The starting design was a nanobody of 125 residues, set against a phage integrase SAM-like domain-containing protein from Xenorhabdus. The structures and binding outcomes described here all came from computed models, not from measurements.

Target sequence: MLRRAEKISWDELLEEYFRSHMLRPTTKRSYDEVKRGFVNFMGETMLPEEVTHRDVLRWRCYLLGQKKQSVHSWNNKVVHLWAIFNFGIEKRLLPNSQNPFNGVTGKK

Starting nanobody: QVQLVESGGGLVQTGGSLRLSCAASGRTSSNYVYGWFRQAPGKEREFVSSIFPNLDLTFYANSVKGRFTISRDNAKNTVYLQMNSLKAEDTAVYYCAARTPFEITGNNPEDMDYWGQGTQVTVSS

A model of the two together, with the target as the first chain:
Amino acid sequence: MLRRAEKISWDELLEEYFRSHMLRPTTKRSYDEVKRGFVNFMGETMLPEEVTHRDVLRWRCYLLGQKKQSVHSWNNKVVHLWAIFNFGIEKRLLPNSQNPFNGVTGKK
Amino acid sequence: QVQLVESGGGLVQTGGSLRLSCAASGRTSSNYVYGWFRQAPGKEREFVSSIFPNLDLTFYANSVKGRFTISRDNAKNTVYLQMNSLKAEDTAVYYCAARTPFEITGNNPEDMDYWGQGTQVTVSS
């Protein structure tokens, strides 16, 4: 398990992701919007490494149940955060052993 | 650099079944979205199916829904296409492809980063 001297913030993680990939401006904006929505739900003090699978399931229940968002909209958000977390884990920017967004997509 | 190798093509009768495999090697990633495309003689390469690993998220062209099933074995880094109820119009060279997952619906050939060499599927009466 790799240890870093500093814990990465959401903005730092996303900036590393954008630096590592050539994304169109509209795609970057989509990532920013999805990240902001999740952070607003979880609380602005939560770090990426602190996210658990249970937190993700709570967000799913909120978006599908209370906000009445479609399964397609949910799956789209999941793909964004799933990609960011896979990147963070692969680059050892996050200490997580598993991606908290695995297996959380919905079926129509 | 990712290398994709398809297998499982061949000759089969109308109504029959085949299972295609796509083995991925090289600098693979759990992020890659894998897809199947096909090209009949004289026609453009068209989308068949795709799968996001570890998300249980799959997509199918309308012409194959209900007959084809895409799946993945994460341990073997291999993607499968189970093709049932085959028809003459399914005759084509089938290609495995891979891309990064920046968009949920990147189903055009130009969205793909890597391609296999293809495997021939021929459906005869």

Residues are numbered sequentially along each chain, not by an antibody scheme.

All three CDR loops met a largely helical face of the target. In CDR1, S29 and S30 hydrogen-bonded to target E90, and N31 to target N86. In CDR2, F52, P53 and L55 covered a hydrophobic patch around target V79 and W82. CDR3 reached that patch through P101 and I104, while F102 lay against target H21 and L23, and E103 formed a salt bridge with target R24.

## Step 1: G106Y

With G106Y in CDR3, the nanobody was expected to be a much weaker binder. The glycine had made no steady target contact, and the tyrosine variant could not be placed reliably. The loop may need glycine's flexibility or small size here. The starting sequence remained the working design.

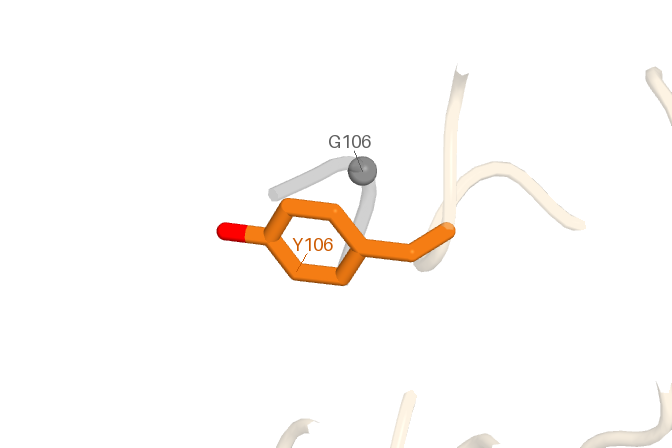
G106Y, with no target residue near enough to draw; close-ups show the old side chain in gray, the new one in orange and target residues in blue. Throughout, dashed lines are the polar contacts of just the one model drawn; a bond that most other predictions lack is treated as absent in the text.

## Step 2: N31V/N54D

Pairing N31V in CDR1 with N54D in CDR2 gave what was expected to be a far weaker binder. N31 had hydrogen-bonded to target N86, and the backbone of N54 to that of target G103. No dependable pose emerged afterwards. Valine has no side-chain hydrogen bonds to offer and aspartate adds a charge, but their effects could not be separated.

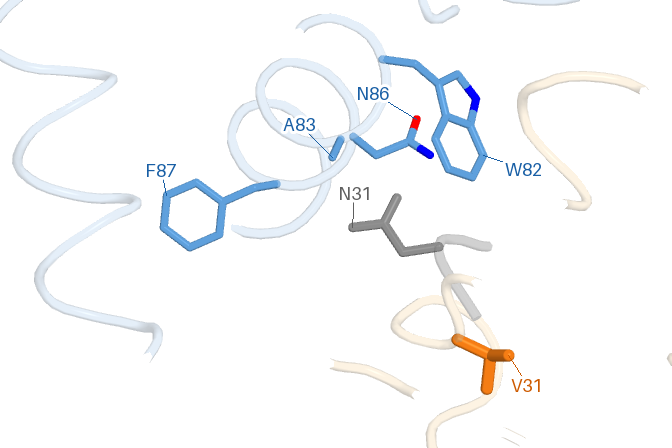
N31V, with the variant laid onto the earlier pose, beside target W82, A83, N86 and F87.

## Step 3: N54A

N54A alone was expected to make a stronger binder. The backbone bond to target G103 gave way to packing against target W82, whose broad ring plausibly suits a methyl group better than a polar amide.

Elsewhere, binder N31 shifted its packing from target N86 to W82, L57 reached target N75, and the F102 backbone bonded to target Y31. S29 and S30 let go of target E90. N54A entered the working design.

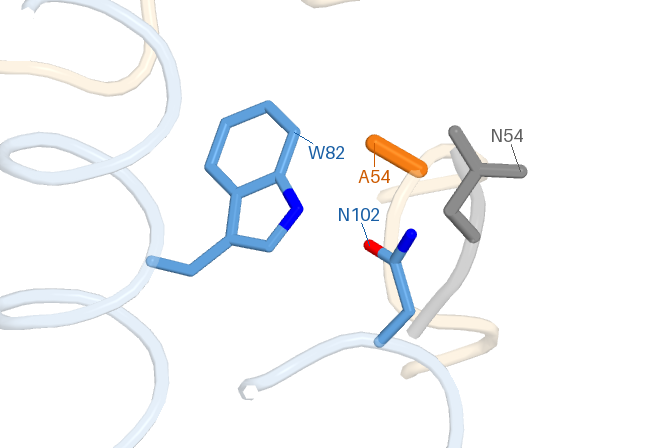
N54A beside target W82 and N102.

## Step 4: L57F

The CDR2 mutation L57F was expected to yield a much weaker binder. Leucine had rested on target N75 and T105, whereas the phenylalanine variant had no convincing placement. A larger, rigid ring may not fit that space.

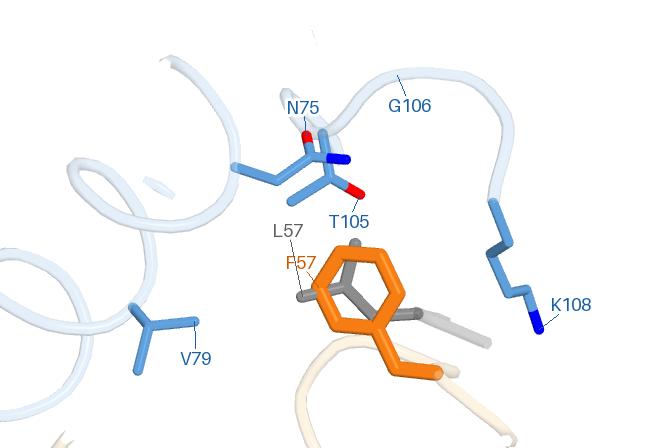
L57F with target N75, V79, T105, G106 and K108.

## Step 5: F102R

A weaker binder was expected from F102R. Phenylalanine had packed against target Y17 and H21. Arginine kept the H21 contact and the backbone bond to target Y31, but traded packing on Y17 for a backbone hydrogen bond. Binder E103 also lost its bond to the target R24 backbone, and I104 exchanged target Y31 for N76. This aromatic corner seemed to prefer a nonpolar ring to a flexible, charged chain.

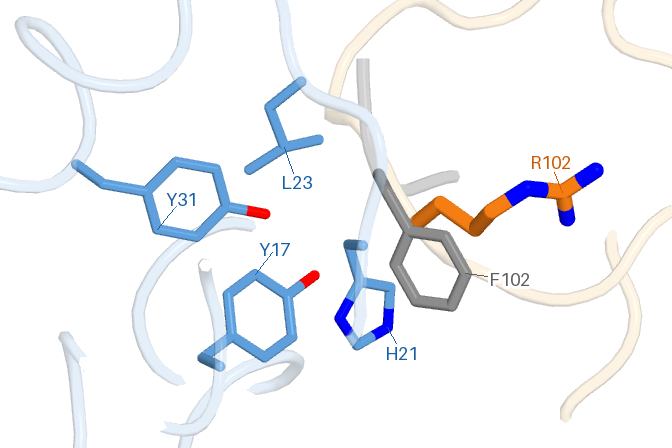
F102R among target Y17, H21, L23 and Y31.

## Step 6: F52V

F52V, in CDR2, was expected to be a far weaker binder. The phenylalanine had spanned target V79 and W82, and with valine the model found no reliable pose. Valine is hydrophobic too, but was probably too short to cover the patch.

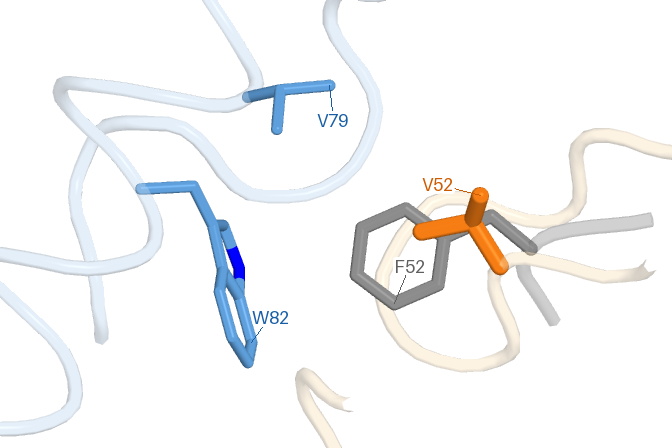
F52V facing target V79 and W82.

## Step 7: A54G

After A54G, the design was expected to be a weaker binder. Glycine only grazed target W82 and N102, and the pose shifted. CDR1 gained hydrogen bonds to target A83, N86 and E90, but binder N31 and F52 came off W82, and L55 lost its backbone bond to target T105. Alanine's methyl group apparently helped seat the loop, and the added polar contacts did not make up for its loss.

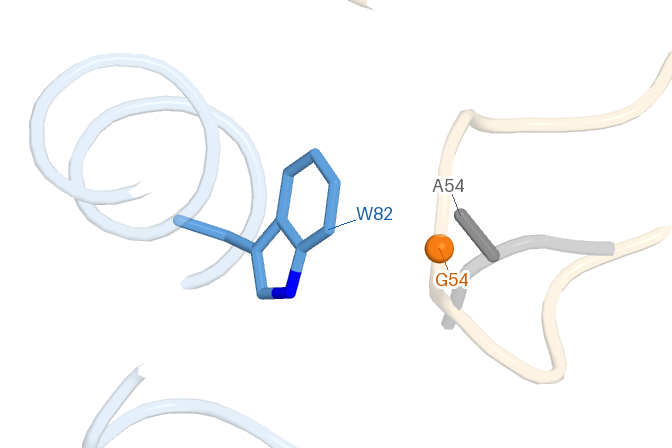
A54G next to target W82.

## Step 8: L55R

L55R produced what was expected to be a much weaker binder. Leucine had nestled among target V78, V79, W82 and T105, with its backbone bonded to T105. The arginine variant could not be positioned with confidence, which fits the cost of burying a long, charged side chain in a mostly nonpolar hollow.

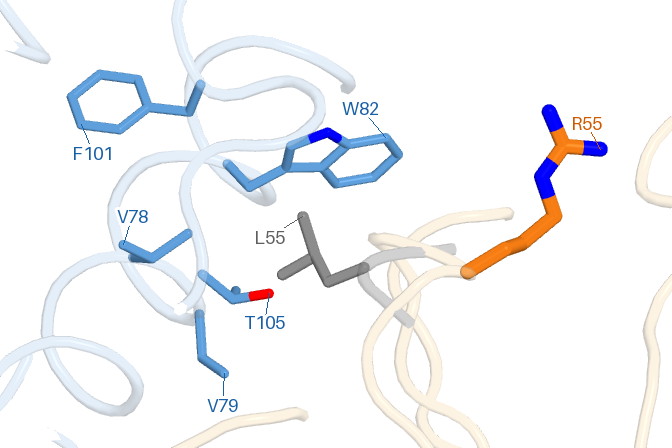
L55R among target V78, V79, W82, F101 and T105.

## Step 9: F52H

With F52H, a far weaker binder was expected. No trustworthy pose replaced the phenylalanine's packing on target V79 and W82. Histidine retains an aromatic ring, but a smaller and more polar one, probably a poor match for this greasy surface.

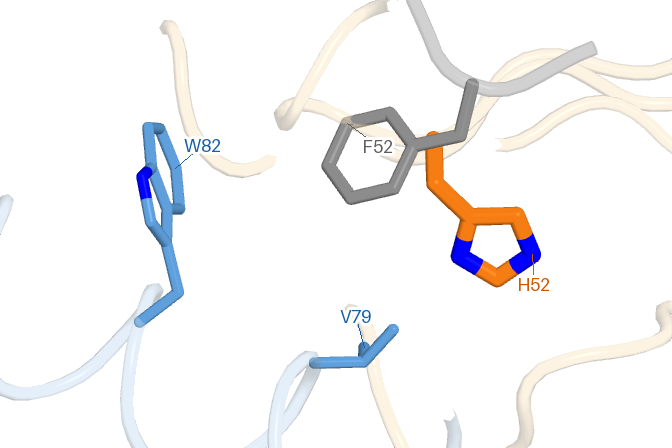
F52H facing target V79 and W82.

## Step 10: F52Y

The F52Y variant was expected to be a much weaker binder. Tyrosine adds only a hydroxyl to the ring that had covered target V79 and W82, yet the placement became uncertain. Together with valine and histidine, this suggested that the site was particular about both size and polarity.

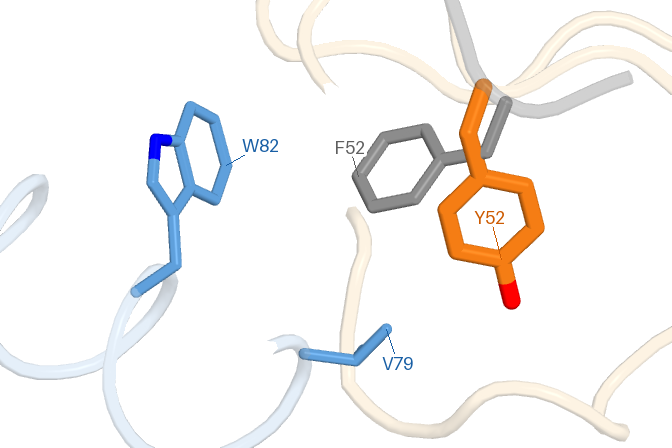
F52Y facing target V79 and W82.

## Step 11: L55Y

L55Y was expected to leave the nanobody a far weaker binder. Where leucine had fitted between target V78, V79, W82 and T105, tyrosine gave no settled pose. Like arginine, it is longer than leucine and has a polar tip, so the hollow seemed to call for something compact and nonpolar.

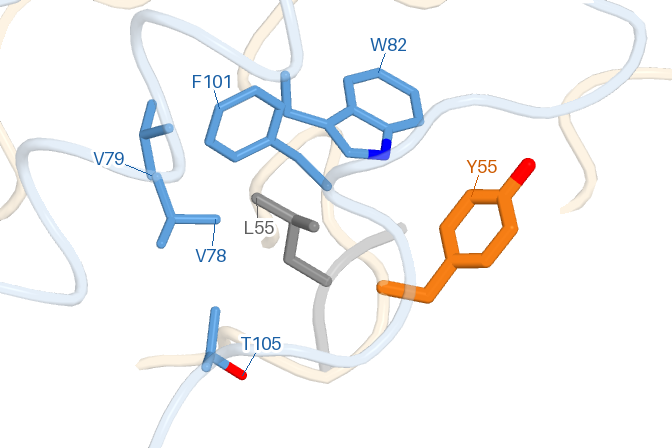
L55Y among target V78, V79, W82, F101 and T105.

## Step 12: T105N

Making T105N in the binder's CDR3 gave what was expected to be a stronger binder. Threonine had only brushed target R24, and asparagine only brushed target N76, so the contacts did not explain the gain. Asparagine may better suit the loop's shape. T105N joined N54A in the working design.

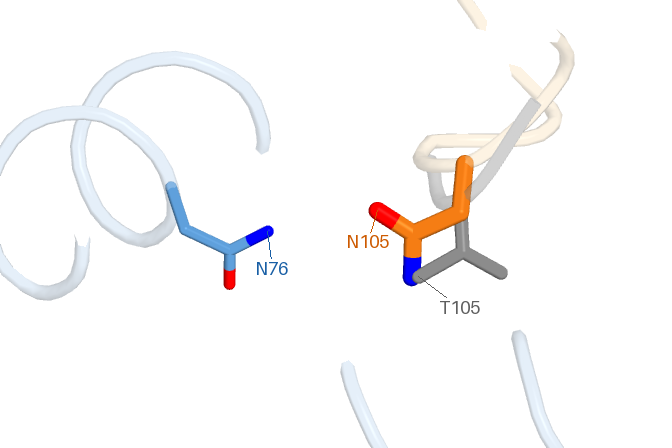
T105N near target N76.

## Step 13: P101I/N108D

The CDR3 pair P101I/N108D was expected to make a much stronger binder. Proline had made only glancing contact with target Y31 and W82, while isoleucine packed against target V79. Binder position 108 had no steady target contact before or after.

The new hydrophobic packing is a plausible explanation, but removing proline also frees the backbone, and aspartate changes the loop's charge. Neither mutation was tried alone, so neither can take the credit. Both were carried forward.

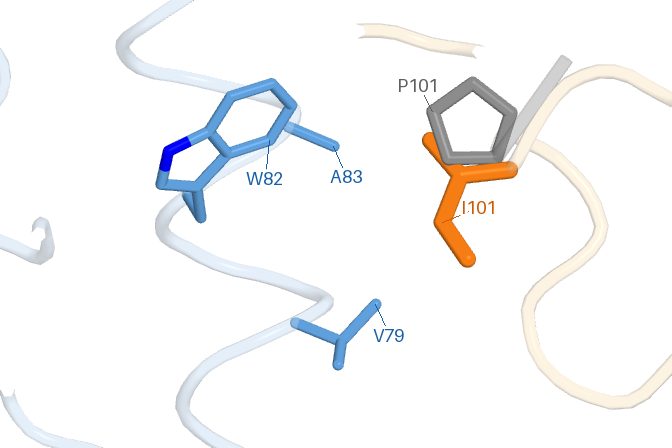
P101I beside target V79, W82 and A83.

## Step 14: F102Y

F102Y was expected to be a far weaker binder than the new working design. The ring moved from target Y17 and H21 to L23, though the backbone bond to target Y31 held. Binder I101 swapped target V79 for W82 and I104 gained target N75 and N76, while F52 lost W82 and L55 lost V78. As with arginine, a longer side chain with a polar end seemed a poorer fit here.

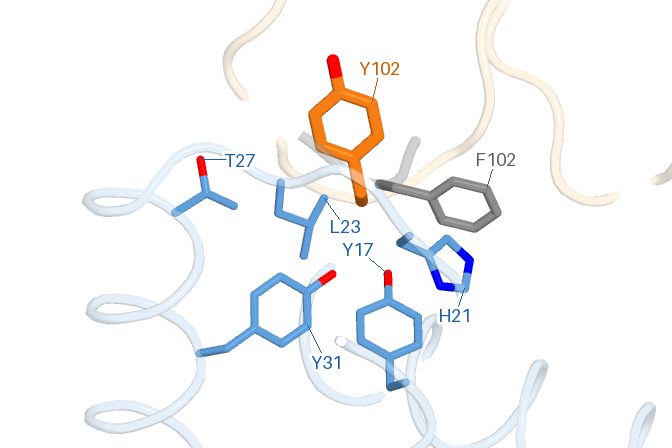
F102Y among target Y17, H21, L23, T27 and Y31.

## Step 15: F102Y/G106Y

Combining F102Y with G106Y gave what was expected to be a much weaker binder. This time Y102 kept the phenylalanine's contacts with target Y17, H21 and Y31 and added a hydrogen bond to H21. Y106 lightly touched target H72, where glycine had had no steady partner. These contacts did not account for the drop, though each mutation had also fared poorly alone.

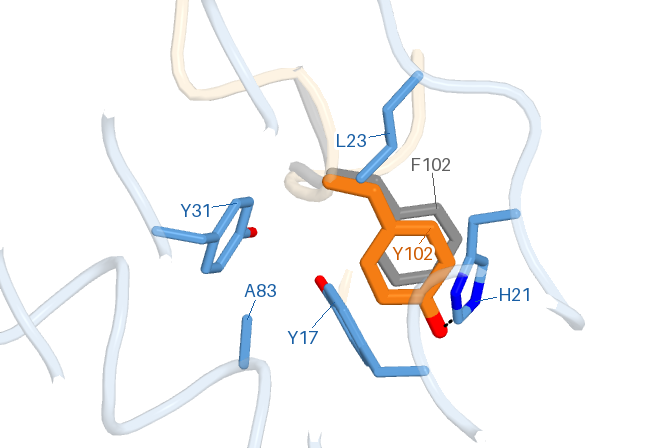
F102Y in the double mutant, with target Y17, H21, L23, Y31 and A83.

## Step 16: E103R

A far weaker binder was expected from the charge reversal E103R. Glutamate had lain along target L23, R24 and T27, forming a salt bridge with R24 and hydrogen bonds to T27 and the R24 backbone. Arginine held no steady contact, and binder D111 lost its own salt bridge to R24. Repulsion between the binder's new arginine and the target's was the likely cause.

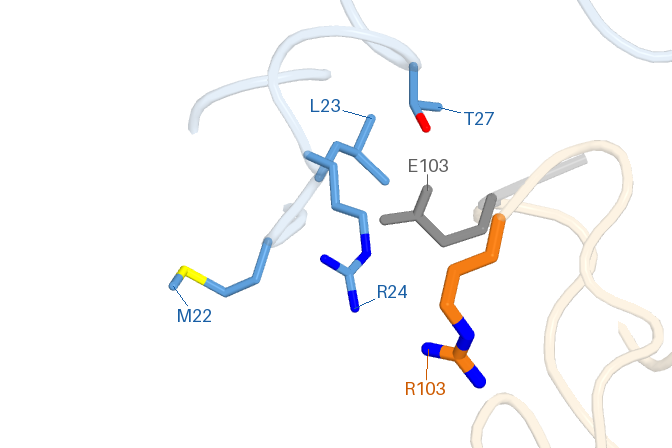
E103R near target M22, L23, R24 and T27.

## Step 17: G106Y

G106Y, now made alone on the current working design, was expected to give a much weaker binder. Glycine had no steady contact, and tyrosine merely skimmed target V79. Binder E103 lost its packing and salt bridge with target R24, which paired with binder D108 instead. The bulky ring may have distorted CDR3 while adding little of its own.

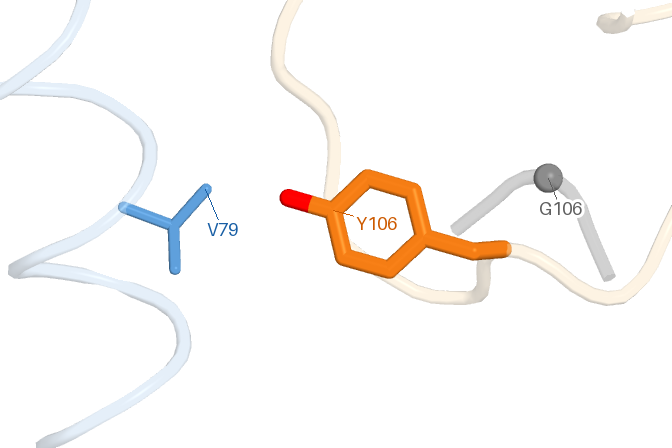
G106Y near target V79.

## Step 18: R99G

With R99G, near the start of CDR3, the design was expected to be a far weaker binder. The arginine had no lasting target contact, yet the glycine variant lacked a reliable pose. R99 may support the loop from within the nanobody, though the interface contacts could not show this.

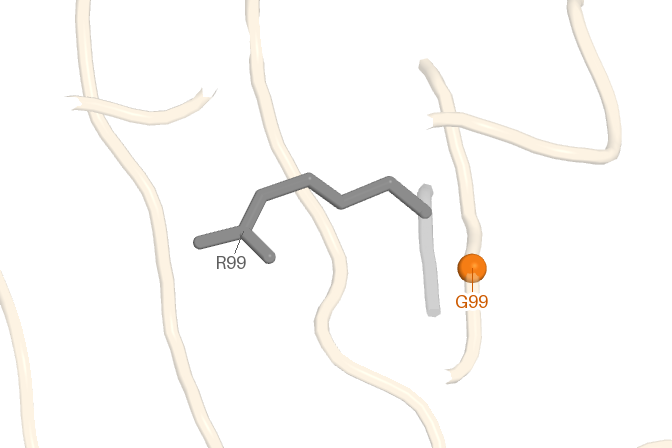
R99G, with no target residue close enough to draw.

## Step 19: D56G

D56G in CDR2 was expected to result in a much weaker binder. Neither residue held a steady target contact, but the pose shifted. Binder F52 moved from target W82 to V79, I101 moved from target V79 to L23, L55 lost target V78, and N31 gained a bond to target E90. Aspartate may have steadied the turn between binder L55 and L57.

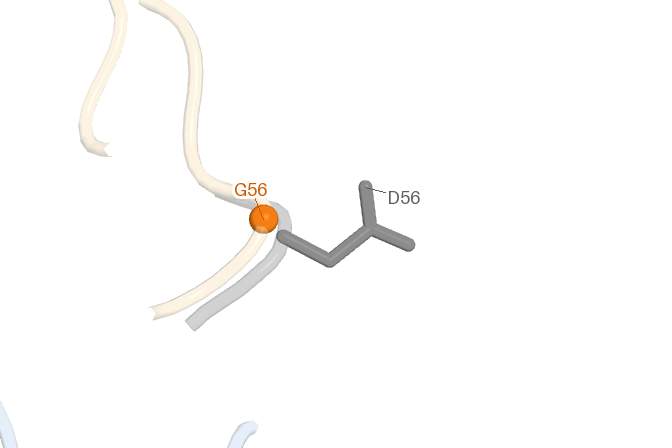
D56G, with no target residue close enough to draw.

## The final design

The best design was the one reached in step 13, carrying N54A/P101I/T105N/N108D. It had a confidently modelled interface and was expected to be a much stronger binder than the start.

Final nanobody: QVQLVESGGGLVQTGGSLRLSCAASGRTSSNYVYGWFRQAPGKEREFVSSIFPALDLTFYANSVKGRFTISRDNAKNTVYLQMNSLKAEDTAVYYCAARTIFEINGNDPEDMDYWGQGTQVTVSS

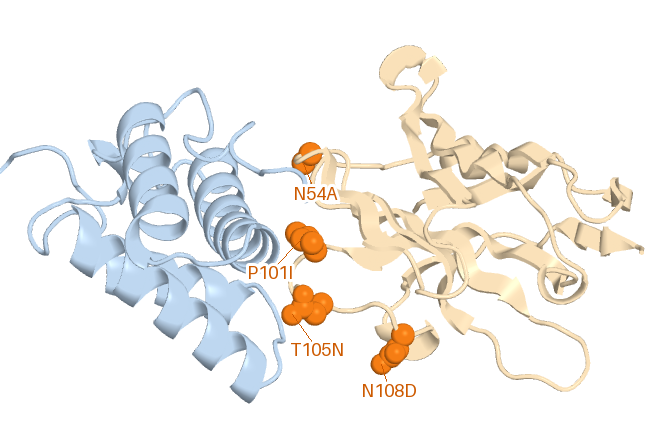
The final complex, with the target in pale blue, the binder in pale orange and the side chains that differ from the start as orange spheres.

## What this target wants

The predictions favored closely fitted, nonpolar side chains over target V78, V79 and W82. That meant phenylalanine at binder position 52, alanine at 54 and leucine at 55, with leucine at 57 along the edge. CDR3 added I104 against target Y31, V79 and H80, and I101 against V79, although the latter was only tested together with D108.

Beside that patch, the models favored phenylalanine at binder position 102, against target Y17 and H21, and glutamate at 103, which joined D111 in pairing with target R24. Binder N31 kept its hydrogen bond to target N86, while bonds to target E90 appeared dispensable. Asparagine was preferred to threonine at binder position 105, for reasons the contacts left open.

The predictions argued against larger or more polar replacements at binder positions 52, 55 and 102, even a single added hydroxyl. They also disfavored shrinking 52 or 54, a ring at 57 and a positive charge at 103. Binder D56, R99 and G106 were best left alone: none held a steady target contact, yet every replacement tried was expected to give a much weaker binder.